# A nanobody against a plasmid stabilization protein

The target, a plasmid stabilization system protein from Cyanobacteriota: MVLRIFISPKATRDLDNISDYLAQNNPDVALRFFDTTRQTIAKLAQTPYLGSLYFSNNSQLEGLRKWKVKGFDKYLIFYLIENEQLIIIRILHVSRNIRKIFNQEN

The starting nanobody, numbered sequentially along its chain: EVQLVESGGGLVQAGESLRLSCAASGSISSNDLVGWYRQPPGKQREGVAAINYNGRPFYAESVKGRFAISKANAKNTVYLQMNSLRPEDTAVYYCKVMNLVSAYWGQGTQVTVSS

Here is the predicted structure of the unmutated complex.
């Protein structure tokens, strides 16, 4: 079963910010990060339960899973599986306060 | 699906300029990364220049200050202005449009720089 991929607006913004950061240090790394992130998401669409469950207090994120970007150990893809869709929620560096990001604040 | 067609390649002398164009058959979205890659003779394909989602360009070190990437979203076209060309820039140049779901390559255009 290959799930249909949906990329949230916040995940798109995350990728934008990460690409800008990586390009400042090494433009070739930014290109590889983008390609590898796409390939990792394609693998998750084929095998969606690879990621570990990530528990938060936000009921809208029940069942949230995390999986690292291949080749970029410090970057995690957070996603949901719903109605034969793979929904990419965020792409975050491990140094971020991930629990605060997901546990609600607005 | 998006089809990409490169044009503007050719044979030039060292120090001259070329402008490559990449026409897309479908819309290039703000969520697409667009870029140019090249494959020198006998070598692997390498990234040359790209524009990220916010329109900010980035370049391989070997071409900084000589090449300029741009895009015209209204025309679904990506450009690569190549100045001060060197024999080492000889390669097949490929346009690429990608997002986190899919990636599309053009067929390539040959650039040959003679000394």
């Amino acid at each position: 079963m290959v799930l249909r991929i949906f990329i949230s607006p916040k995940a798109t913004r995350d990728l934008d910010n990460i690409s800008d950061y990586l390009a400042q240090n090494n433009p070739d790394v930014a290109l590889r990060f983008f390609d590898t992130t796409r390939q990792t998401i394609a693998k998750l669409a084929q095998t969606p339960y690879l990621g570990s469950l990530y528990f938060s207090n936000n009921s809208q994120l029940e069942g949230l899973r995390k999986w690292k970007v291949k080749g970029f150990d410090k970057y995690l893809i957070f996603y949901l599986i719903e109605n034969e869709q793979l929904i990419i929620i965020r792409i975050l560096h491990v140094s971020r306060n991930i629990r605060k990001i997901f546990n609600q604040e607005n | 699906e998006v089809q990409l067609v490169e044009s503007g390649g050719g044979l030039v002398q060292a120090g001259e300029s070329l402008r490559l164009s990449c026409a897309a058959s479908g819309s290039i979205s703000s969520n697409d990364l667009v870029g140019w890659y090249r494959q020198p003779p006998g070598k692997q394909r390498e990234g040359v220049a790209a524009i990220n989602y916010n329109g900010r360009p980035f370049y391989a070190e070997s071409v900084k200050g000589r090449f300029a990437i741009s895009k015209a979203n209204a025309k679904n076209t990506v450009y690569l202005q190549m100045n001060s060309l060197r024999p080492e820039d000889t390669a097949v140049y490929y346009c690429k449009v990608m997002n986190l779901v899919s990636a599309y390559w053009g067929q390539g255009t040959q650039v040959t720089v003679s000394s």

Every structure here, and every gain, loss or tie, is a computational estimate rather than a measurement.

## The CDR2 edge and the CDR3 tip

Problem: Round 1 puts serine in place of the binder's Asn52, a CDR2 residue hydrogen-bonded to target Asp20. Is this predicted to be deleterious to binding?

Solution: No, it is predicted to be neutral, and the starting design remains the baseline, the best so far. Ser52 only grazes target Asp16, while binder Asn54 changes how it hydrogen-bonds to that aspartate. The bond from position 52 to Asp20 appears dispensable.

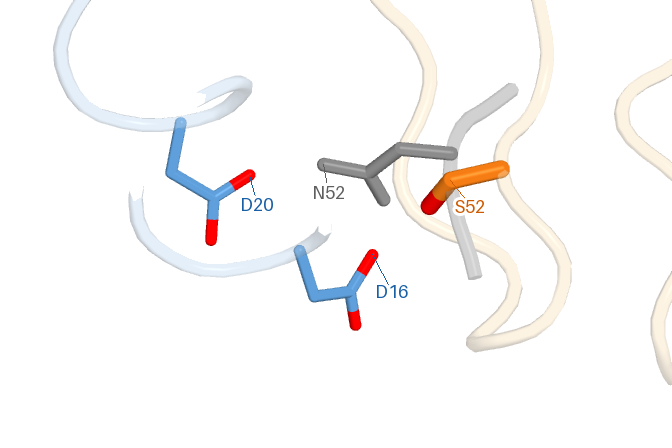
Serine (new, orange) in place of Asn52 (old, gray), with target Asp16 and Asp20 in blue. Here and below, any dashes link polar atoms that lie close in one sampled model; a bond that most other predictions lack is treated as absent in the text.

Problem: Binder Leu100, in CDR3, nestles among target Ile7, Leu15, Phe34, Thr37, Arg38 and Ile41. What is the expected effect of lysine in its place?

Solution: It is expected to diminish binding, and no reliable bound structure emerges. Lysine would probably bury a charge in a largely nonpolar pocket, close to the positive Arg38.

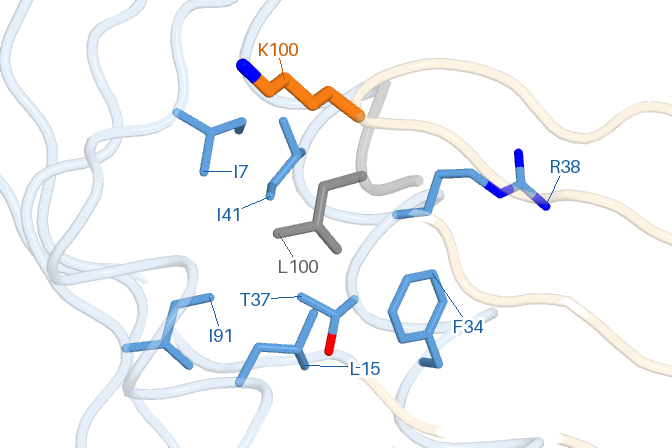
Lysine in place of Leu100, overlaid on the earlier pose, among target Ile7, Leu15, Phe34, Arg38 and Ile41.

Problem: Suppose the baseline acquires glutamine in place of Leu100, in the same pocket. Which way would predicted binding move?

Solution: Downward, most likely, again without a dependable pose. Glutamine is uncharged, so the likely trouble is polarity itself: its amide would give up water and find few hydrogen-bond partners in return.

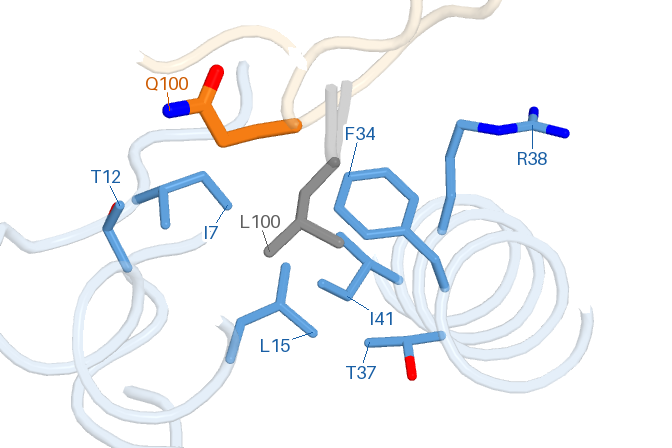
Glutamine in place of Leu100, overlaid on the earlier pose, among target Ile7, Leu15, Phe34 and Ile41.

Problem: The next round puts proline in place of Leu33, tyrosine in place of Phe58, serine in place of Asn99 and glycine in place of Leu100. Besides Leu100's pocket, the old residues meet target Phe34 (Leu33, CDR1) and Ala23, Pro27, Ala30 and Leu31 (Phe58, CDR2), while Asn99 grazes Phe34 and Arg38. Does predicted affinity improve?

Solution: No, predicted affinity drops, and the binder cannot be placed with confidence. Glycine would leave the pocket empty, a plausible cause, but no substitution can be singled out.

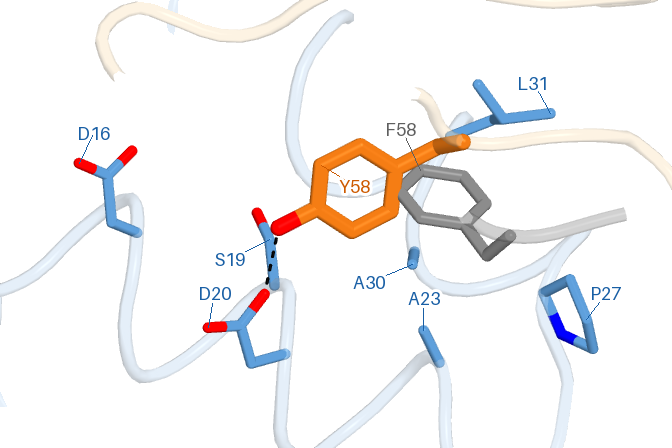
Tyrosine in place of Phe58, near target Ala23, Pro27, Ala30 and Leu31.

Problem: Consider serine in place of Phe58, with arginine in place of Lys96. Phe58 covers the patch from target Ala23 to Leu31, and Lys96, in CDR3, forms a salt bridge with target Asp35 near Arg38. Is the pair predicted to be deleterious?

Solution: No, it is predicted to be advantageous, and both substitutions enter the baseline. Arg96 keeps the salt bridge, Ser58 touches only Ala23, and binder Met98 gains target Leu31. Binder Tyr53 and Asn54 lose their backbone hydrogen bonds to Asp16. These contacts neither explain the gain nor show which change is responsible.

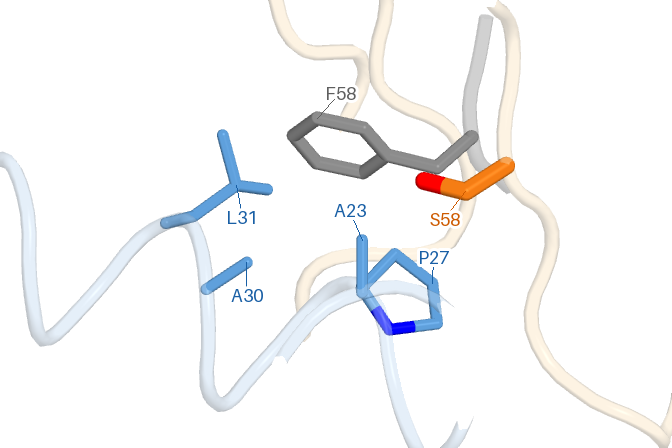
Serine in place of Phe58, beside target Ala23, Pro27, Ala30 and Leu31.

## Along CDR3

Problem: Binder Ala103 rests against target Arg38. What is the expected effect of tyrosine in its place?

Solution: It is expected to diminish binding sharply, and no convincing complex forms. Aromatic rings can stack on arginine, but this spot may have room for little more than a methyl group.

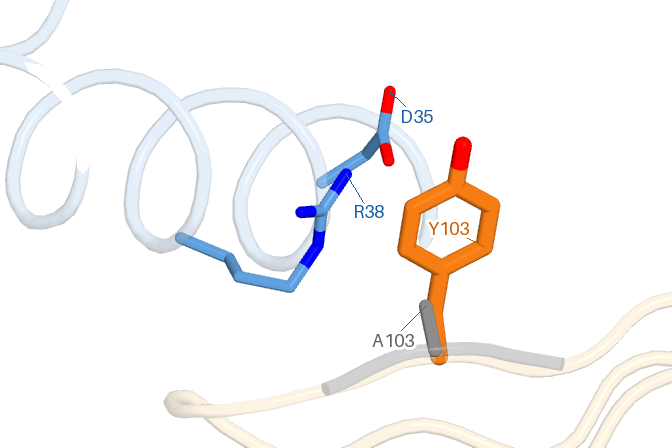
Tyrosine in place of Ala103, near target Asp35 and Arg38.

Problem: Binder Met98 lies against target Leu31, Phe34 and Asp35. With isoleucine in its place, which way would predicted binding move?

Solution: Steeply downward, most likely, with no trustworthy pose. Both residues are hydrophobic, so shape is the probable issue: methionine is long and flexible, whereas isoleucine branches next to the backbone.

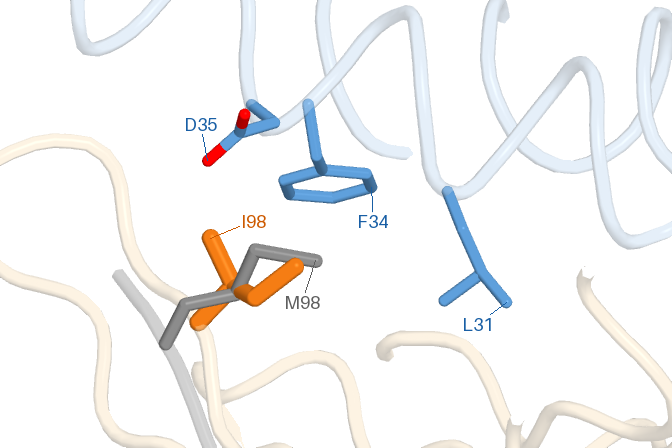
Isoleucine in place of Met98, beside target Leu31, Phe34 and Asp35.

Problem: Does isoleucine in place of Leu100, in the pocket lined by target Ile7, Leu15, Phe34 and Ile41, improve predicted affinity?

Solution: Yes, predicted affinity improves, and Ile100 joins the baseline. It gives up Phe34 but keeps the other pocket contacts, and binder Val101 regains a contact with target Ile5 seen in the starting design. Isoleucine preserves the nonpolar character that lysine and glutamine lack, and its branching may seat the loop better.

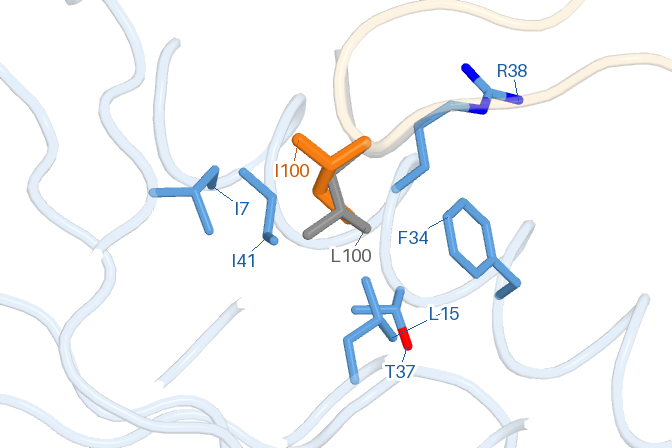
Isoleucine in place of Leu100, among target Ile7, Leu15, Phe34, Thr37, Arg38 and Ile41.

Problem: This round puts lysine in place of Arg96, the partner of target Asp35, and arginine in place of Ser102, which brushes target Arg38. Is that predicted to be deleterious?

Solution: Yes, it is predicted to be strongly deleterious. Lys96 holds the salt bridge and Arg102 hardly meets Arg38, but binder Val101 loses target Ile5. Extra positive charge near Arg38 may be unwelcome, though this round alone cannot separate the two changes.

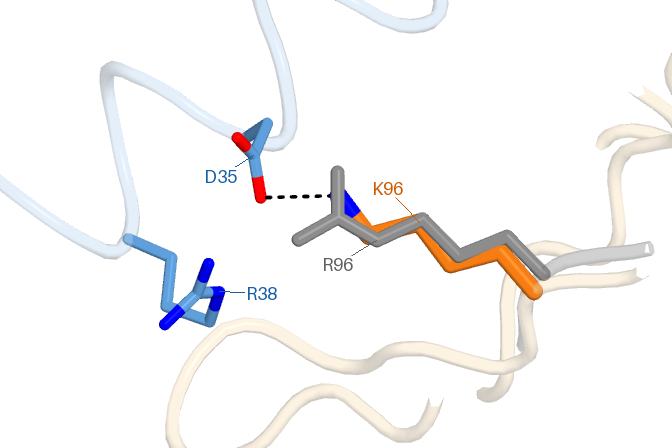
Lysine in place of Arg96, near target Asp35 and Arg38.

Problem: Take isoleucine in place of Leu33, aspartate in place of Ser58, arginine in place of Tyr59 and leucine in place of Ile100. On the target, Leu33 touches Leu31 and Phe34, Ser58 touches Ala23, Tyr59 skims Pro27, and Ile100 fills the pocket. What is the expected effect?

Solution: Binding is expected to diminish greatly. Ile33 loses Leu31, Asp58 brings negative charge close to target Asp20, and Arg59 still only skims Pro27. Leu100 recovers Phe34 but reverses a favorable substitution. Several of these could contribute.

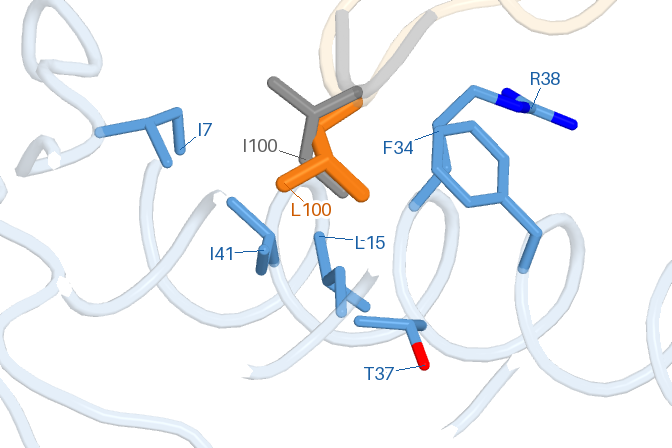
Leucine in place of Ile100, among target Ile7, Leu15, Phe34 and Ile41.

Problem: Suppose leucine stands in place of Met98, which spans target Leu31, Phe34 and Asp35. Which way would predicted binding move?

Solution: Far downward, most likely. Leu98 reaches only Phe34. Taken with the isoleucine result, this suggests that the surface needs methionine's unbranched reach.

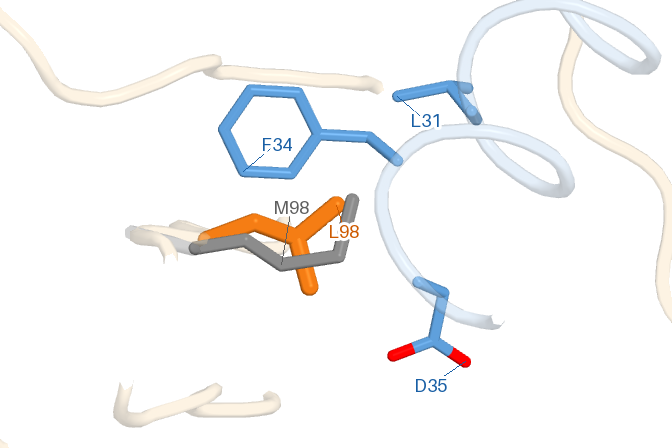
Leucine in place of Met98, beside target Leu31, Phe34 and Asp35.

## The face against target Leu31 and Phe34

Problem: Binder Gly35, in CDR1, makes only glancing contact with target Leu31. Does tryptophan in its place improve predicted affinity?

Solution: No, predicted affinity drops heavily, and the model finds no secure pose. The large indole ring probably intrudes on space that the target's helix needs.

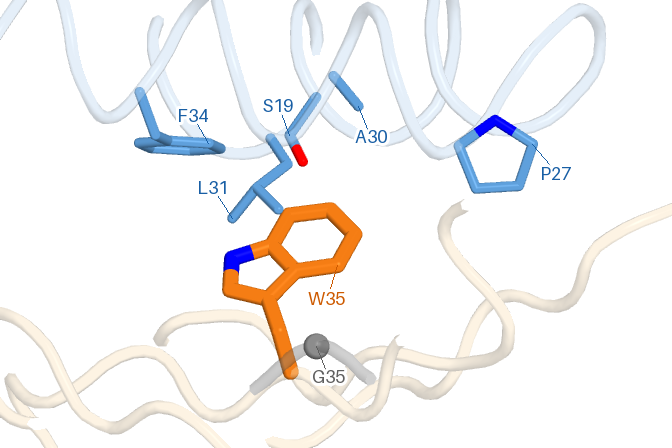
Tryptophan in place of Gly35, near target Pro27, Ala30, Leu31 and Phe34.

Problem: Is it predicted to be deleterious to put arginine in place of Met98, which contacts target Leu31, Phe34 and Asp35, and valine in place of Ala103, which contacts target Arg38?

Solution: Yes, severely so in the prediction, which yields no reliable pose. Arginine could in principle pair with Asp35, but would also put charge against Leu31 and Phe34, while valine may crowd Arg38. Either could be responsible.

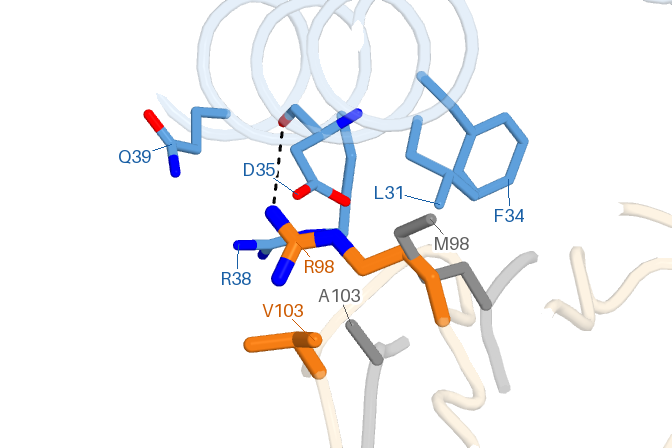
Arginine in place of Met98 and valine in place of Ala103, near target Leu31, Phe34, Asp35 and Arg38.

Problem: Binder Asp32, in CDR1, has no lasting contact with the target. What is the expected effect of glutamine in its place?

Solution: It is expected to enhance binding, and Gln32 is carried forward. It hydrogen-bonds to target Asp16 and leans on Phe34, although binder Arg56 loses a salt bridge with target Asp20. The longer side chain seems to reach a surface that aspartate cannot.

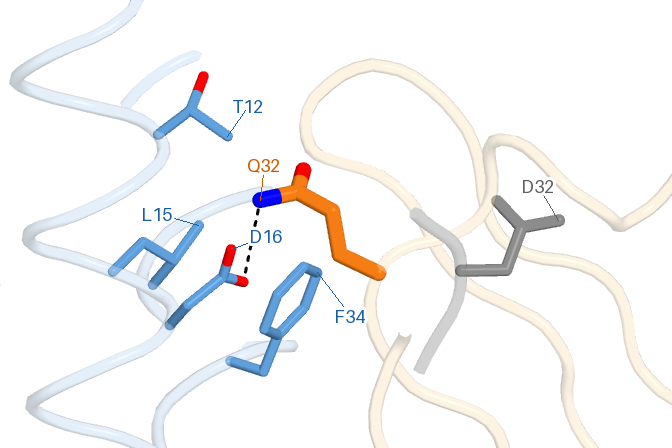
Glutamine in place of Asp32, near target Thr12, Leu15, Asp16 and Phe34.

Problem: Suppose the baseline acquires alanine in place of Val34, threonine in place of Gly35, valine in place of Ala50 and threonine in place of Tyr59. The first two graze target Leu31, Ala50 in CDR2 presses on it, and Tyr59 skims target Pro27. Which way would predicted binding move?

Solution: Sharply downward, most likely. Thr35 and Val50 both contact Leu31, and binder Tyr53 gains contacts, but Leu33 loses Leu31 and Gln32 loses Asp16 and Phe34. Added bulk around Leu31 may displace CDR1, though no single cause is isolated.

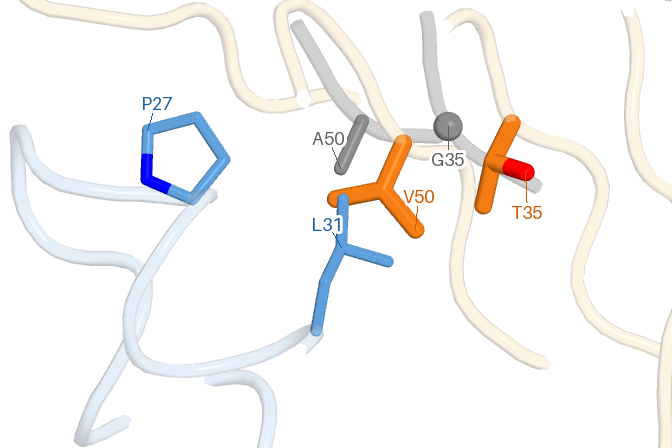
Valine in place of Ala50 and threonine in place of Gly35, near target Pro27 and Leu31.

## Around the target's aspartates

Problem: Binder Ser58 touches target Ala23, near Asp20. Does leucine in its place improve predicted affinity?

Solution: No, predicted affinity drops markedly. Leu58 still touches only Ala23. Binder Tyr53 and Arg56 gain contacts, while Gln32 loses target Asp16 and Phe34, and Leu33 loses Leu31. The binder may be shifting on the target. Size alone is an unlikely explanation, since the starting design accommodates phenylalanine here.

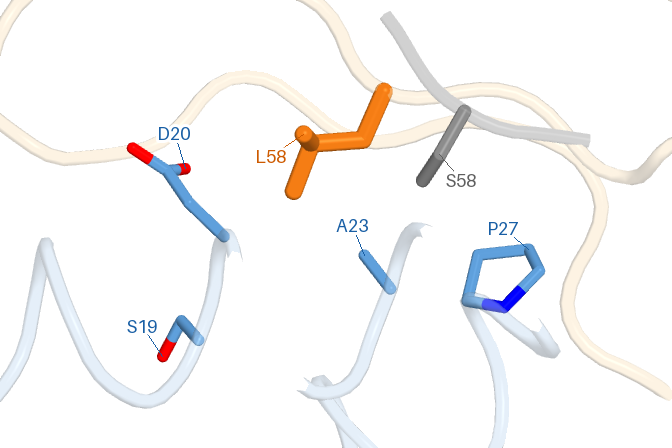
Leucine in place of Ser58, near target Ser19, Asp20, Ala23 and Pro27.

Problem: Is lysine in place of Arg96, which pairs with target Asp35 close to Arg38, predicted to be deleterious on its own?

Solution: No, it is predicted to be neutral, and the baseline keeps Arg96. Lysine maintains the salt bridge, while binder Gln32 loses its hydrogen bond to Asp16. Either positive residue seems to serve, which points to Arg102 as the likelier cause of the earlier paired loss, albeit on a different baseline.

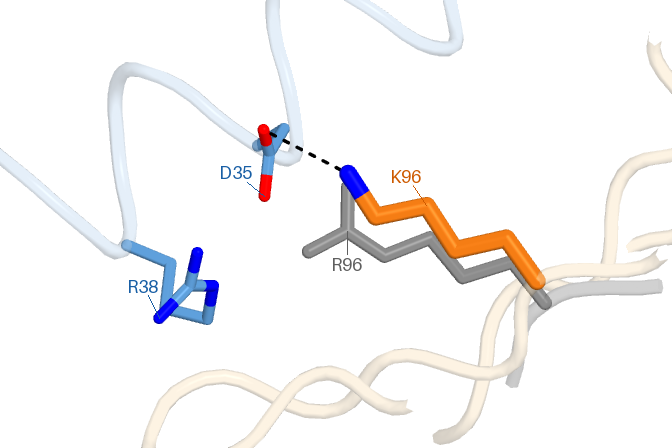
Lysine in place of Arg96, beside target Asp35 and Arg38.

Problem: This round puts glutamate in place of Arg56, phenylalanine in place of Ser58, lysine in place of Arg96 and leucine in place of Val101. Arg56, in CDR2, has no stable contact, and the others meet target Ala23, Asp35 and Ile5, respectively. What is the expected effect?

Solution: The set is expected to enhance binding, and all four enter the baseline. Phe58 spreads across target Asp20, Ala23 and Gln24, Lys96 keeps the salt bridge, and Leu101 stays on Ile5. Glu56 sits near the like-charged Asp20. Broader packing may outweigh that repulsion, but the credit belongs to the combination.

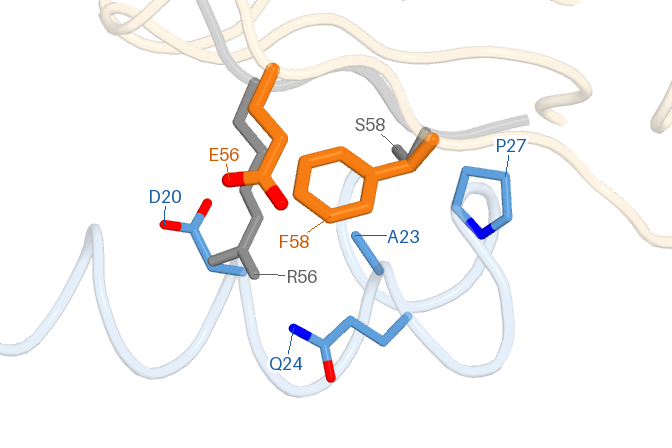
Phenylalanine in place of Ser58 and glutamate in place of Arg56, near target Asp20, Ala23, Gln24 and Pro27.

Problem: Binder Gln32 hydrogen-bonds to target Asp16 and leans on Phe34. With glutamate in its place, which way would predicted binding move?

Solution: Probably nowhere, so Gln32 stays. Glu32 trades the hydrogen bond for a like-charge approach to Asp16 but keeps Phe34. Reach therefore seems to matter more here than charge or the hydrogen bond.

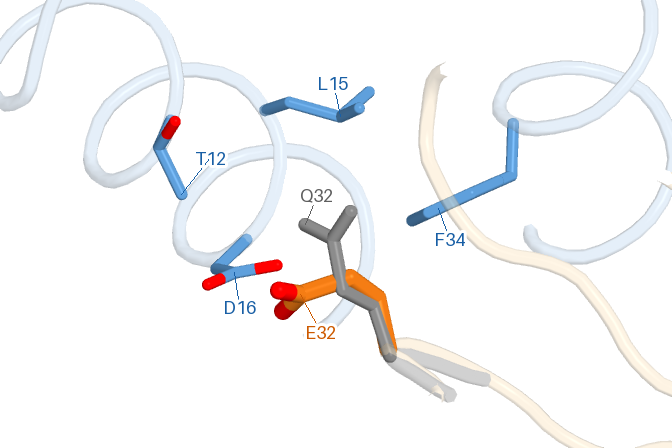
Glutamate in place of Gln32, near target Thr12, Leu15, Asp16 and Phe34.

## The whole interface

The best design is the baseline set in round 18: EVQLVESGGGLVQAGESLRLSCAASGSISSNQLVGWYRQPPGKQREGVAAINYNGEPFYAESVKGRFAISKANAKNTVYLQMNSLRPEDTAVYYCKVMNILSAYWGQGTQVTVSS

It differs from the start by Gln32, Glu56, Ile100 and Leu101, with Phe58 and Lys96 restored. Its interface is modelled with confidence, and it is predicted to bind far better than the starting nanobody.

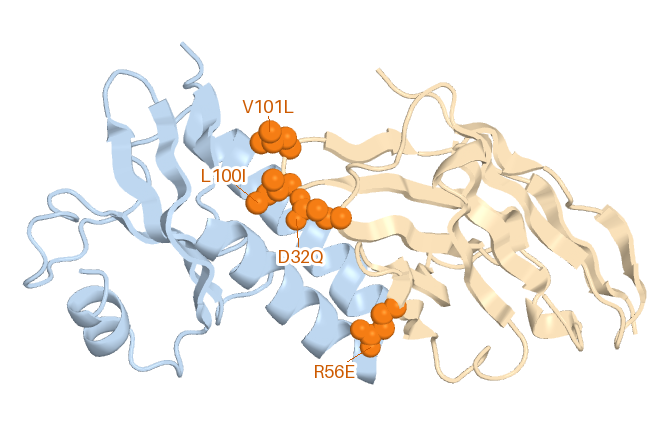
The final complex, with the target pale blue, the binder pale orange and side chains that differ from the start as orange spheres.

The predictions favor a nonpolar core supplied by CDR3. Binder position 100 needs a branched hydrophobic residue, preferably isoleucine, against target Ile7, Leu15 and Ile41. Methionine at 98 spans target Leu31, Phe34 and Asp35, and valine or leucine at 101 covers Ile5. Lysine or arginine at 96 pairs with target Asp35.

In CDR1, the models favor glutamine or glutamate at 32, long enough to reach target Phe34, alongside Leu33. In CDR2, serine and phenylalanine at 58 each appear in improved combinations, whereas leucine fares poorly. The hydrogen bond from Asn52 appears optional.

The predictions argue against polar or charged residues at 100, branched replacements for Met98, and large rings at 35 or 103. Less certainly, since these changes come only in combinations, they also discourage arginine at 102 and extra bulk at 50, beside target Leu31.